Minibinder designs against a Planctomycetia carboxypeptidase regulatory-like domain

The target is a carboxypeptidase regulatory-like domain-containing protein from Planctomycetia.

Target sequence: MQKINPLLCTALILALASIGCDGGTTYEVVAATGIVLLDNKPIEGVSVTLVPQRGIKGRGGYATSASDGTFTLQSEPEVEGVVPGNYMVLFRKYAMPDGSSVPPGTSAADANLINQLPEIYSHPEKSPIYATIPPTEPGGLSFELSSRPKPGRR

Starting binder sequence: SEERRREAEELMREIEELIEQMQSQEARAYYYFIKRDFRKGEVSIKELKAALKYLKRMYREEQAQQQ

Predicted starting complex, target first:
């Protein structure tokens, strides 16, 4: 009777635990999904960023909207979900002047790229959009953006 | 152009130097996203200037709280 299987499993578990020790503080995240609309129509390729507000642990979250406007937030490249709390939400979508996708190596800082969203949505002091995680609505987050947002009030 | 690229890199350097002087987790999280998007070429000079202004305000608030 060969007796090597239990020892081999133990060694494998220890190796996995050792590899996983290179992270710092880990915060518990919750799943968060939503949809981005522009003028009541789903919009693809929007960079969505959740910036933590005062008192929130962790880094926040980000996503890119899919072809149907939906997105799934992740806090890290391989971690889906966001730490519960309140967030300022920023949106941007850069494109070539003809509306096509930005080629690799092209920079909005250097080239004539067009942000297809009003600048207020990517401005950290002017953004009108905030979100609470977990979402209070059963369907998830819904960001209804306008191509002509109203400026600050009189 | 090379001049605008240099300006953007200088703005990012200013942002990084400011973040090194801050304890704010909110500022560090925002900086992470700006840096990530800048490396992808998805941040304009106008947005870098707005980011720096925002972070300078957060820095002033942090200093006032420490007094």
């Amino acid at each position: 009777m060969q007796k090597i299987n239990p020892l081999l499993c133990t060694a494998l578990i220890l190796a996995l635990a050792s590899i996983g020790c290179d992270g710092g503080t880990t915060y518990e995240v919750v799943a968060a999904t939503g949809i981005v609309l522009l003028d009541n129509k789903p919009i693809e390729g929007v960079s969505v960023t959740l910036v933590p507000q005062r008192g929130i642990k962790g880094r926040g979250g980000y996503a890119t909207s899919a072809s149907d406007g939906t997105f799934t937030l992740q806090s890290e490249p391989e971690v889906e979900g966001v730490v519960p709390g309140n967030y300022m939400v920023l949106f941007r979508k850069y494109a070539m002047p003809d509306g096509s996708s930005v080629p690799p190596g092209t920079s909005a800082a250097d080239a004539n790229l067009i942000n297809q969203l009003p600048e207020i949505y990517s401005h950290p002091e002017k953004s009108p959009i905030y979100a609470t995680i977990p979402p209070t609505e059963p369907g998830g987050l819904s960001f209804e953006l306008s191509s002509r947002p109203k400026p600050g009030r009189r | 152009s090379e001049e605008r690229r240099r300006e953007a890199e200088e703005l990012m350097r200013e942002i990084e130097e400011l973040i090194e002087q801050m304890q704010s987790q909110e500022a560090r999280a925002y900086y992470y996203f700006i840096k990530r998007d800048f490396r992808k070429g998805e941040v304009s000079i106008k947005e870098l200037k707005a980011a720096l202004k925002y972070l300078k305000r957060m820095y002033r608030e942090e200093q006032a709280q420490q007094q």

None of these binders has been made or assayed, and all structures and binding effects are predictions.

The first design changes A to I at position 29 and Y to I at position 30, both in the binder's second helix. In the starting binder, the initial reference, A29 rests against target P52 and R59, and Y30 against V51 and P124. Predicted binding is much weaker, and no reliable bound arrangement emerges. Branched side chains may fit poorly here, though the two effects cannot be separated.

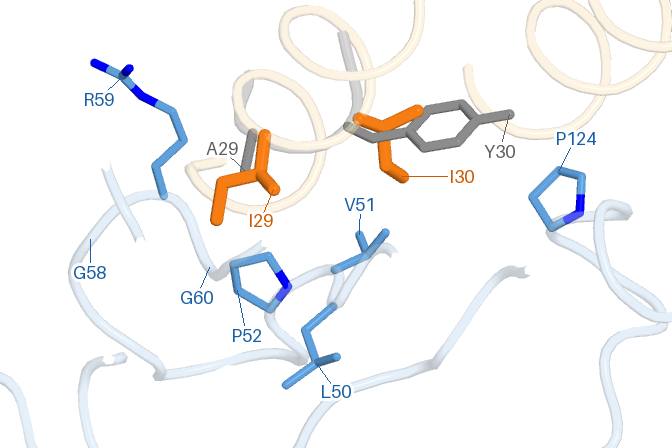
A to I at 29 and Y to I at 30, overlaid on the reference pose near target V51, P52, R59 and P124, with old side chains gray, new ones orange and target residues blue. Dashes in these pictures mark polar contacts in a single prediction; only those that persist from model to model count as bonds in the text.

Next come F to M at position 33, also in helix 2, and E to Y at loop position 42. F33 lies across target T49, R59, G60, G61 and Y62, while E42 only grazes R92, Y94 and A108. The modelled interaction gets much weaker. M33 keeps T49 and G61 and reaches L50 and V51, but leaves the others. Y42 makes a backbone hydrogen bond to target R92, and binder S44 loses target A108. Losing the flat ring at 33 is one possible cause.

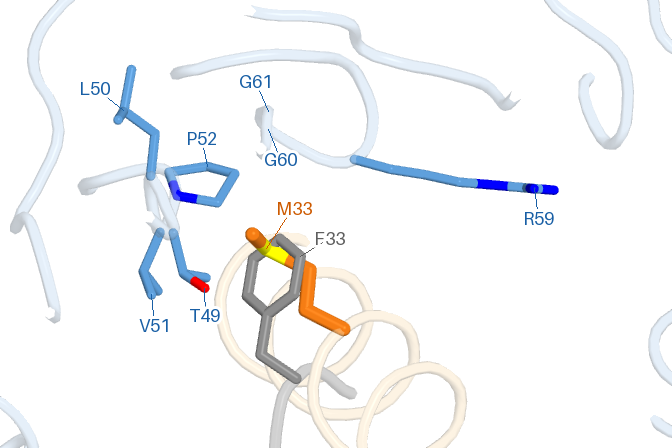
F to M at 33, with target T49 to P52 and R59 to G61.

Y to F at position 54, in helix 3, removes the hydroxyl from a ring lying against target P124 and E125. Predicted binding is essentially unchanged, and the reference stays. F54 keeps both contacts, suggesting that the hydroxyl contributes little.

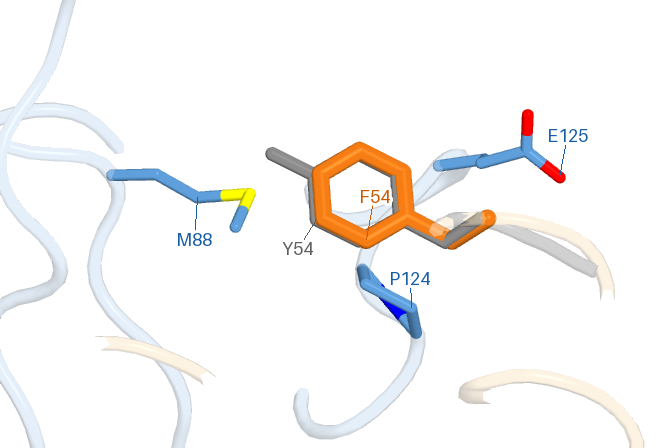
Y to F at 54, beside target M88, P124 and E125.

Another design pairs Q to D at position 25 with E to H at position 47. Q25, in helix 2, touches target K57. E47, in helix 3, forms a salt bridge with target R92 and hydrogen bonds to Y94 and S122. The modelled interaction becomes far weaker, with no dependable placement of the binder. Histidine lacks the negative charge that suits R92, although D25 may share the blame.

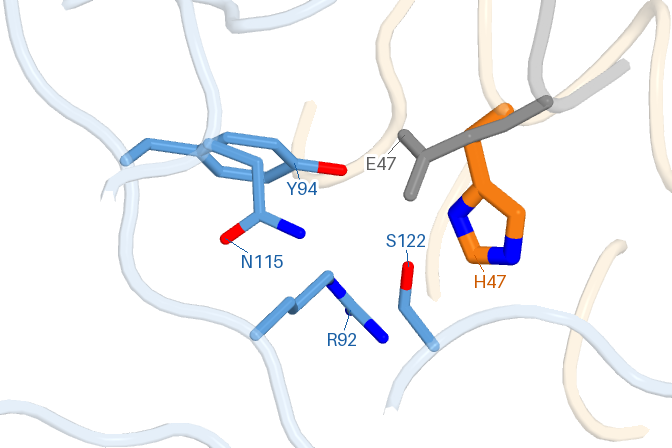
E to H at 47, among target R92, Y94, N115 and S122.

Y to I at position 30 returns, now with I to V at position 45 in helix 3. Y30 spans target V51 and P124, and I45 meets A109. Predicted binding is much weaker. I30 reaches only V51, and V45 has no lasting contact. Binder A29 and Y32 also leave target R59, and A29 trades P52 for V51. The shorter side chains probably fill their sites less well, despite some new contacts elsewhere.

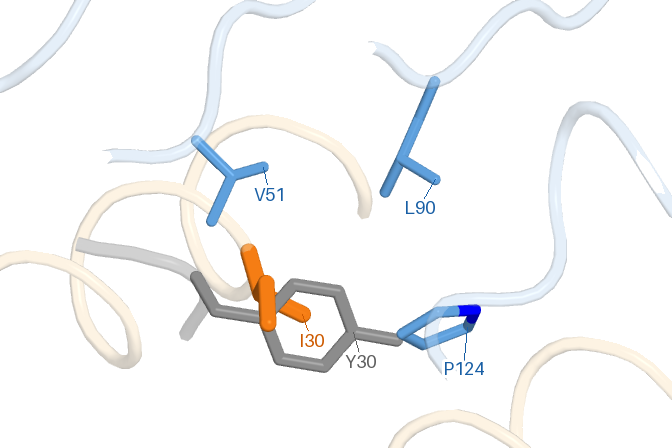
Y to I at 30, near target V51, L90 and P124.

The next replacements are E to A at position 42 and R to E at position 57. E42 is marginal to the interface, whereas R57, in helix 3, forms a salt bridge with target E125. The modelled interaction weakens sharply. A42 touches target Y94, but binder residues 43 to 45 lose contacts with A108 and A109. E57 hardly meets E125, which pairs with binder K53 instead. Both charge repulsion and a disturbed loop could contribute.

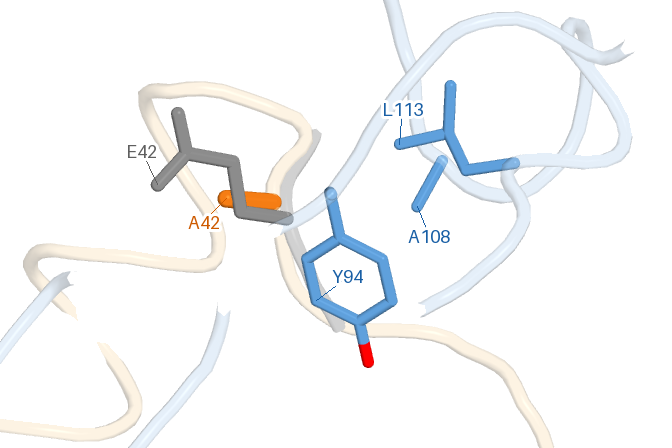
E to A at 42, with target Y94, A108 and L113.

S to R at position 24 alters a loop residue that has no consistent target contact. Predicted binding is stronger, and this design becomes the reference. R24 sits near target R54, another positive charge, so the contacts do not explain the gain.

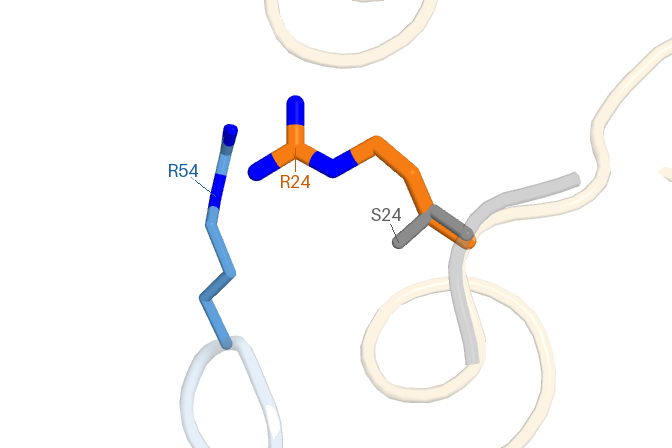
S to R at 24, next to target R54.

With R24 in place, helix 2 receives E to L at position 26 and F to L at position 33. E26 leans on target R54, and F33 covers T49, R59, G61 and Y62. The modelled interaction is far weaker. L26 moves to target P52 and Q53, L33 touches only T49 and V51, and binder Q25 loses a hydrogen bond to target G58. Like methionine, leucine misses Y62, hinting that position 33 needs a ring, though neither replacement is tried alone.

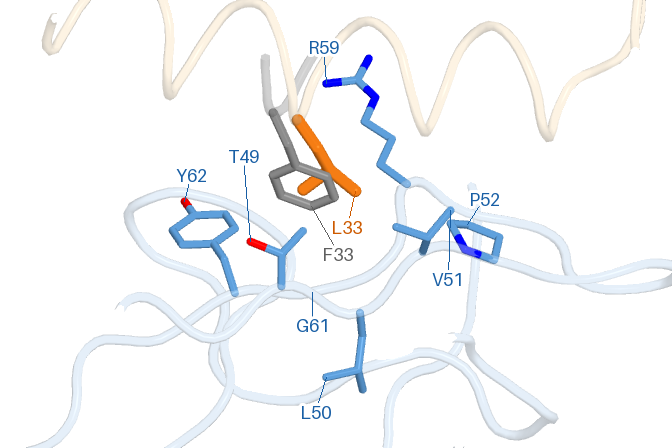
F to L at 33, with target T49, V51, R59, G61 and Y62.

Q to N at position 25 shortens a side chain that, in the reference, hydrogen bonds to the backbone of target G58. The modelled interaction gets stronger, making this the new reference. N25 bonds to the backbone of both I56 and G58. The shorter amide probably sits at a better distance from this target loop.

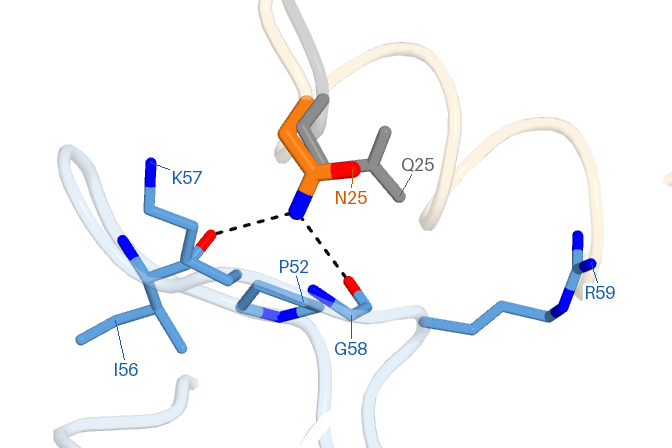
Q to N at 25, beside target P52 and I56 to R59.

The following design adds V to L at loop position 43 and Q to E at position 65 in helix 3. V43 shares a main-chain hydrogen bond with target A109, and Q65 hydrogen bonds to R54. Predicted binding holds about level, and neither replacement is kept. L43 preserves its bond, which does not involve the side chain. E65 forms a salt bridge with target R54 while binder Y30 loses target L90, so small effects may cancel.

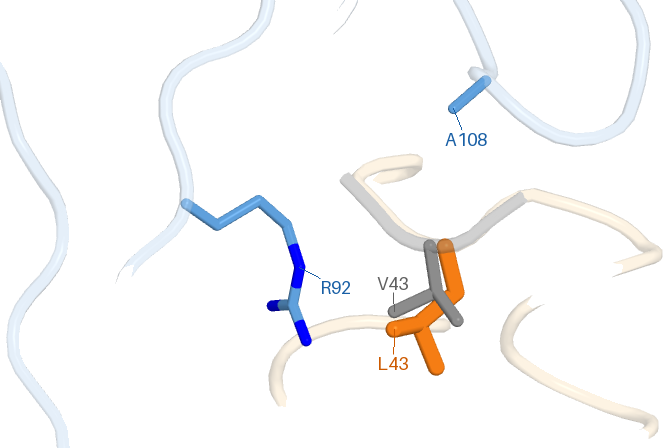
V to L at 43, near target R92 and A108.

Y to R at position 32 replaces a helix 2 ring that rests against target R59. The modelled interaction hardly changes, and Y32 stays. R32 still lies along R59, although binder E26 loses target Q53 and binder F33 loses target R59. Arginines can stack, which may offset their like charges.

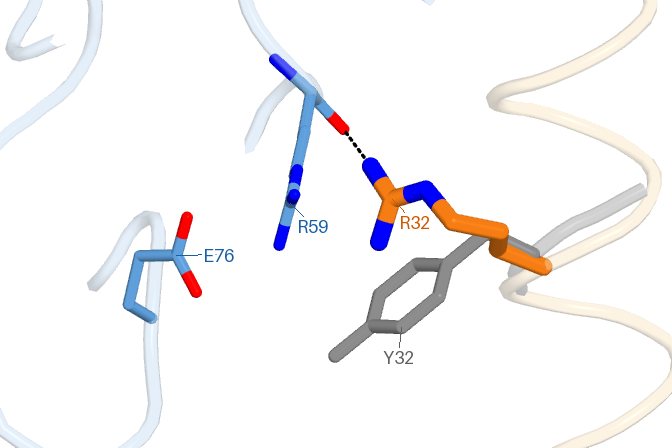
Y to R at 32, with target R59 and E76.

In helix 1, R to K at position 5 alters a residue that forms a salt bridge with target D110. Predicted binding is about the same, so the reference stands. K5 only brushes D110, suggesting that this bridge is dispensable.

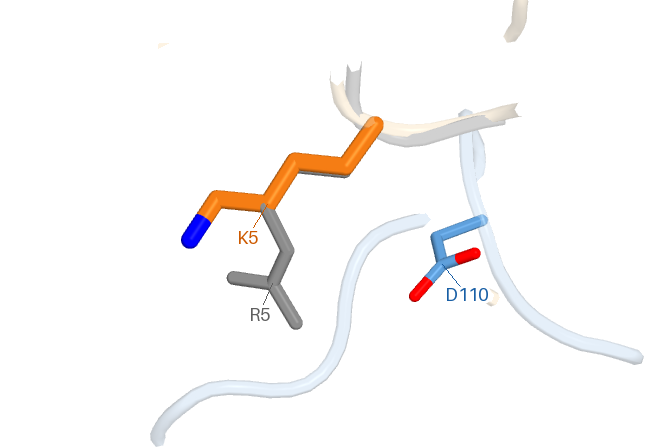
R to K at 5, beside target D110.

Y to K at position 54 puts a flexible, charged chain in place of the ring against target P124 and E125. The modelled interaction gets much weaker, and the binder's position becomes uncertain. Since phenylalanine is tolerated, the site probably needs a ring against the proline more than a positive charge near the glutamate.

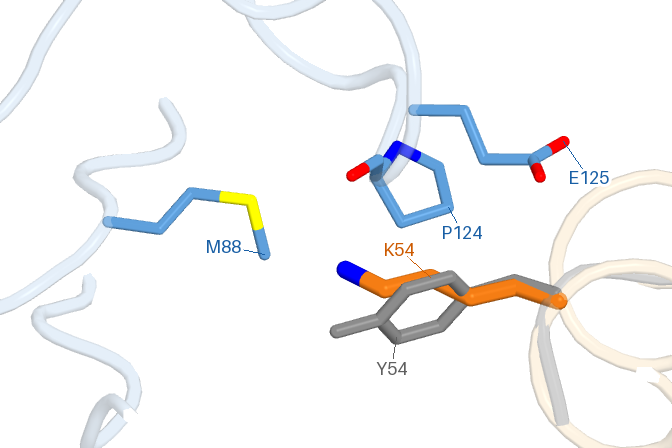
Y to K at 54, overlaid on the reference pose near target M88, P124 and E125.

Helix 3 then takes E to P at position 47 and Y to A at position 54. E47 engages target R92, Y94 and S122, and Y54 covers P124 and E125. Predicted binding is far weaker, without a trustworthy model of the complex. Proline removes the acid and may distort the helix, while alanine removes the ring; either could be enough.

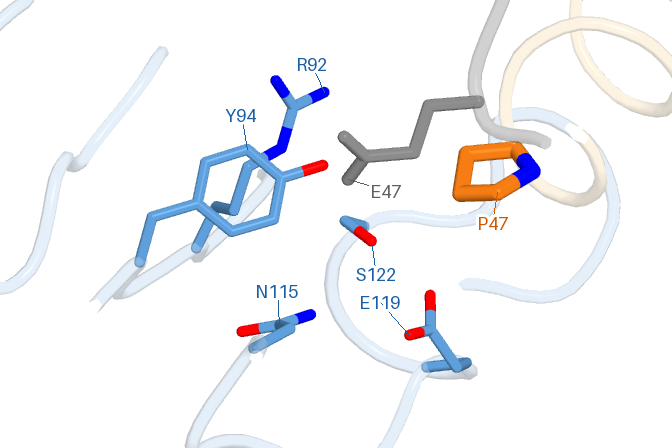
E to P at 47, among target R92, Y94, N115, E119 and S122.

Y to L at position 30 is tried alone. In the current reference, Y30 touches target V51, L90 and P124. The modelled interaction gets weaker. L30 keeps V51 and P124 but misses L90, so this nonpolar patch seems to favor a larger side chain.

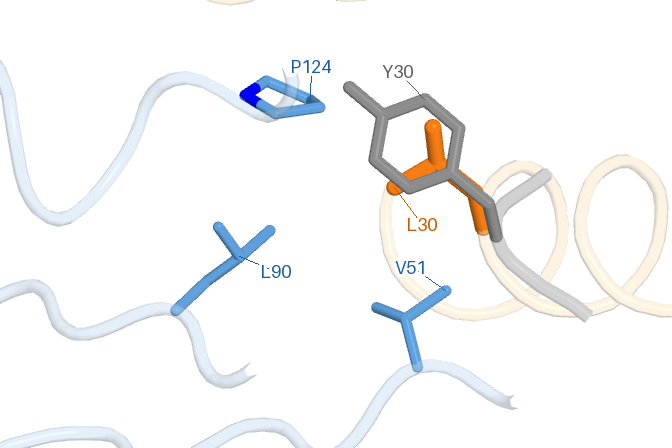
Y to L at 30, with target V51, L90 and P124.

At the binder's N terminus, S to R at position 1 changes a residue that makes a backbone hydrogen bond with target D110. Predicted binding is weaker. R1 scarcely contacts D110 despite their opposite charges, perhaps because its bulk keeps the chain end from settling there.

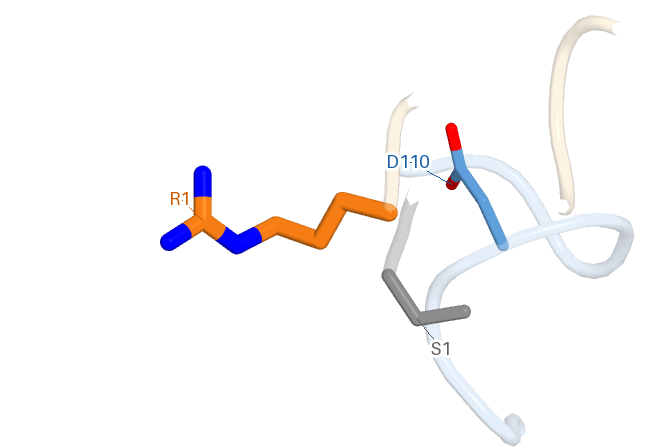
S to R at 1, near target D110.

A to G at position 29 removes the methyl group nestled against target P52 and R59. The modelled interaction becomes much weaker. G29 makes little contact with either, although binder R4 gains a hydrogen bond to the backbone of target A109. Glycine probably leaves a gap and may loosen the helix.

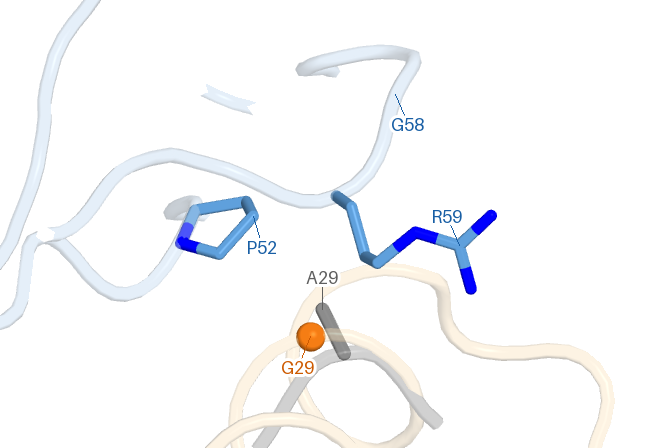
A to G at 29, with target P52, G58 and R59.

R to Y at position 24 comes with R to D at position 36 in helix 2. R24 is near target R54, and R36 lies against Y62. Predicted binding is weaker. Y24 touches and hydrogen bonds to target R54, which also gains salt bridges with binder E26 and E61. However, D36 has no stable partner, binder F33 loses target R59, and binder G41 loses its main-chain bond to target A108. These losses may outweigh the gains, but neither replacement is isolated.

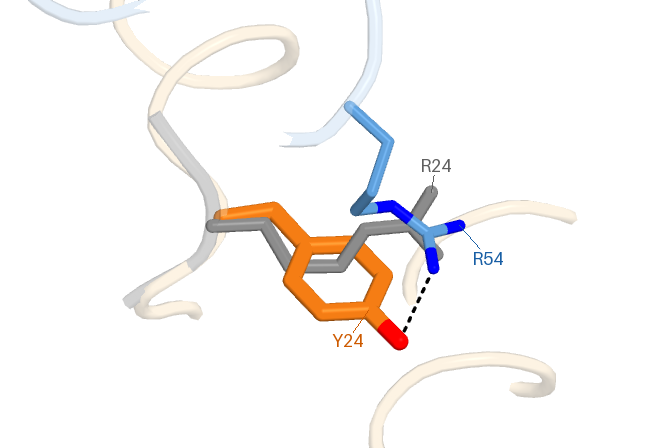
R to Y at 24, beside target R54.

F to H at position 33 is combined with K to S at position 53 in helix 3. F33 contacts target T49, R59, G61 and Y62, while K53 only skims E125. The modelled interaction gets stronger, and both replacements enter the reference. H33 keeps T49, G61 and Y62 and hydrogen bonds to the backbone of R59; S53 remains peripheral. A flat ring that can also hydrogen bond plausibly suits this exposed backbone, although S53 may contribute.

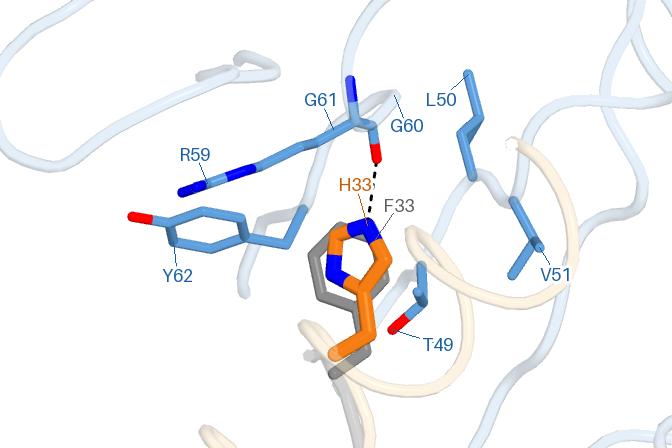
F to H at 33, with target T49 to V51 and R59 to Y62.

This design is the best overall, carrying R24, N25, H33 and S53. Its predicted binding is much stronger than the starting binder's, and its interface is modelled with confidence.

Final binder sequence: SEERRREAEELMREIEELIEQMQRNEARAYYYHIKRDFRKGEVSIKELKAALSYLKRMYREEQAQQQ

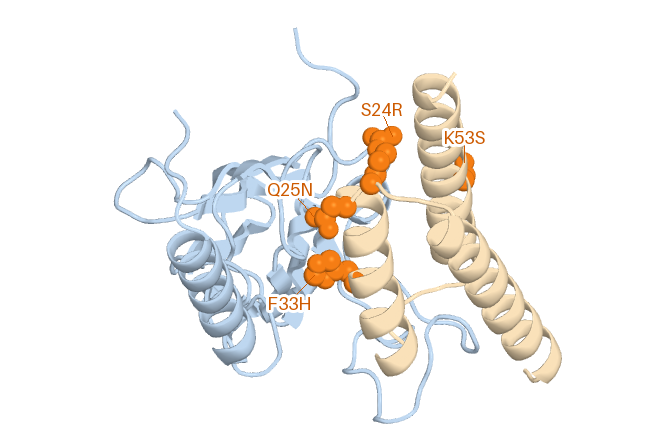
The final complex, with the target pale blue, the binder pale orange and side chains that differ from the start as orange spheres.

The predictions favor a binder whose second helix fits closely against the target: a short amide at 25 for the I56 and G58 backbone, alanine at 29 against P52 and R59, tyrosine at 30 over V51 and P124, and a ring at 33 reaching Y62. Histidine at 33, together with serine at 53, does best. Helix 3 needs an aromatic ring at 54 against target P124. Designs with paired replacements also support, less directly, keeping E47 for target R92, Y94 and S122, R57 for E125, I45 for A109, and R36 for Y62.

Arginine is favored at binder position 24, for unclear reasons, and serine over arginine at position 1, while positions 5, 32 and 43 appear more forgiving. The predictions argue against glycine at 29, smaller aliphatic side chains at 30, loss of the ring at 33 or 54, and changes that pull the binder's 41 to 44 loop away from target A108 and A109.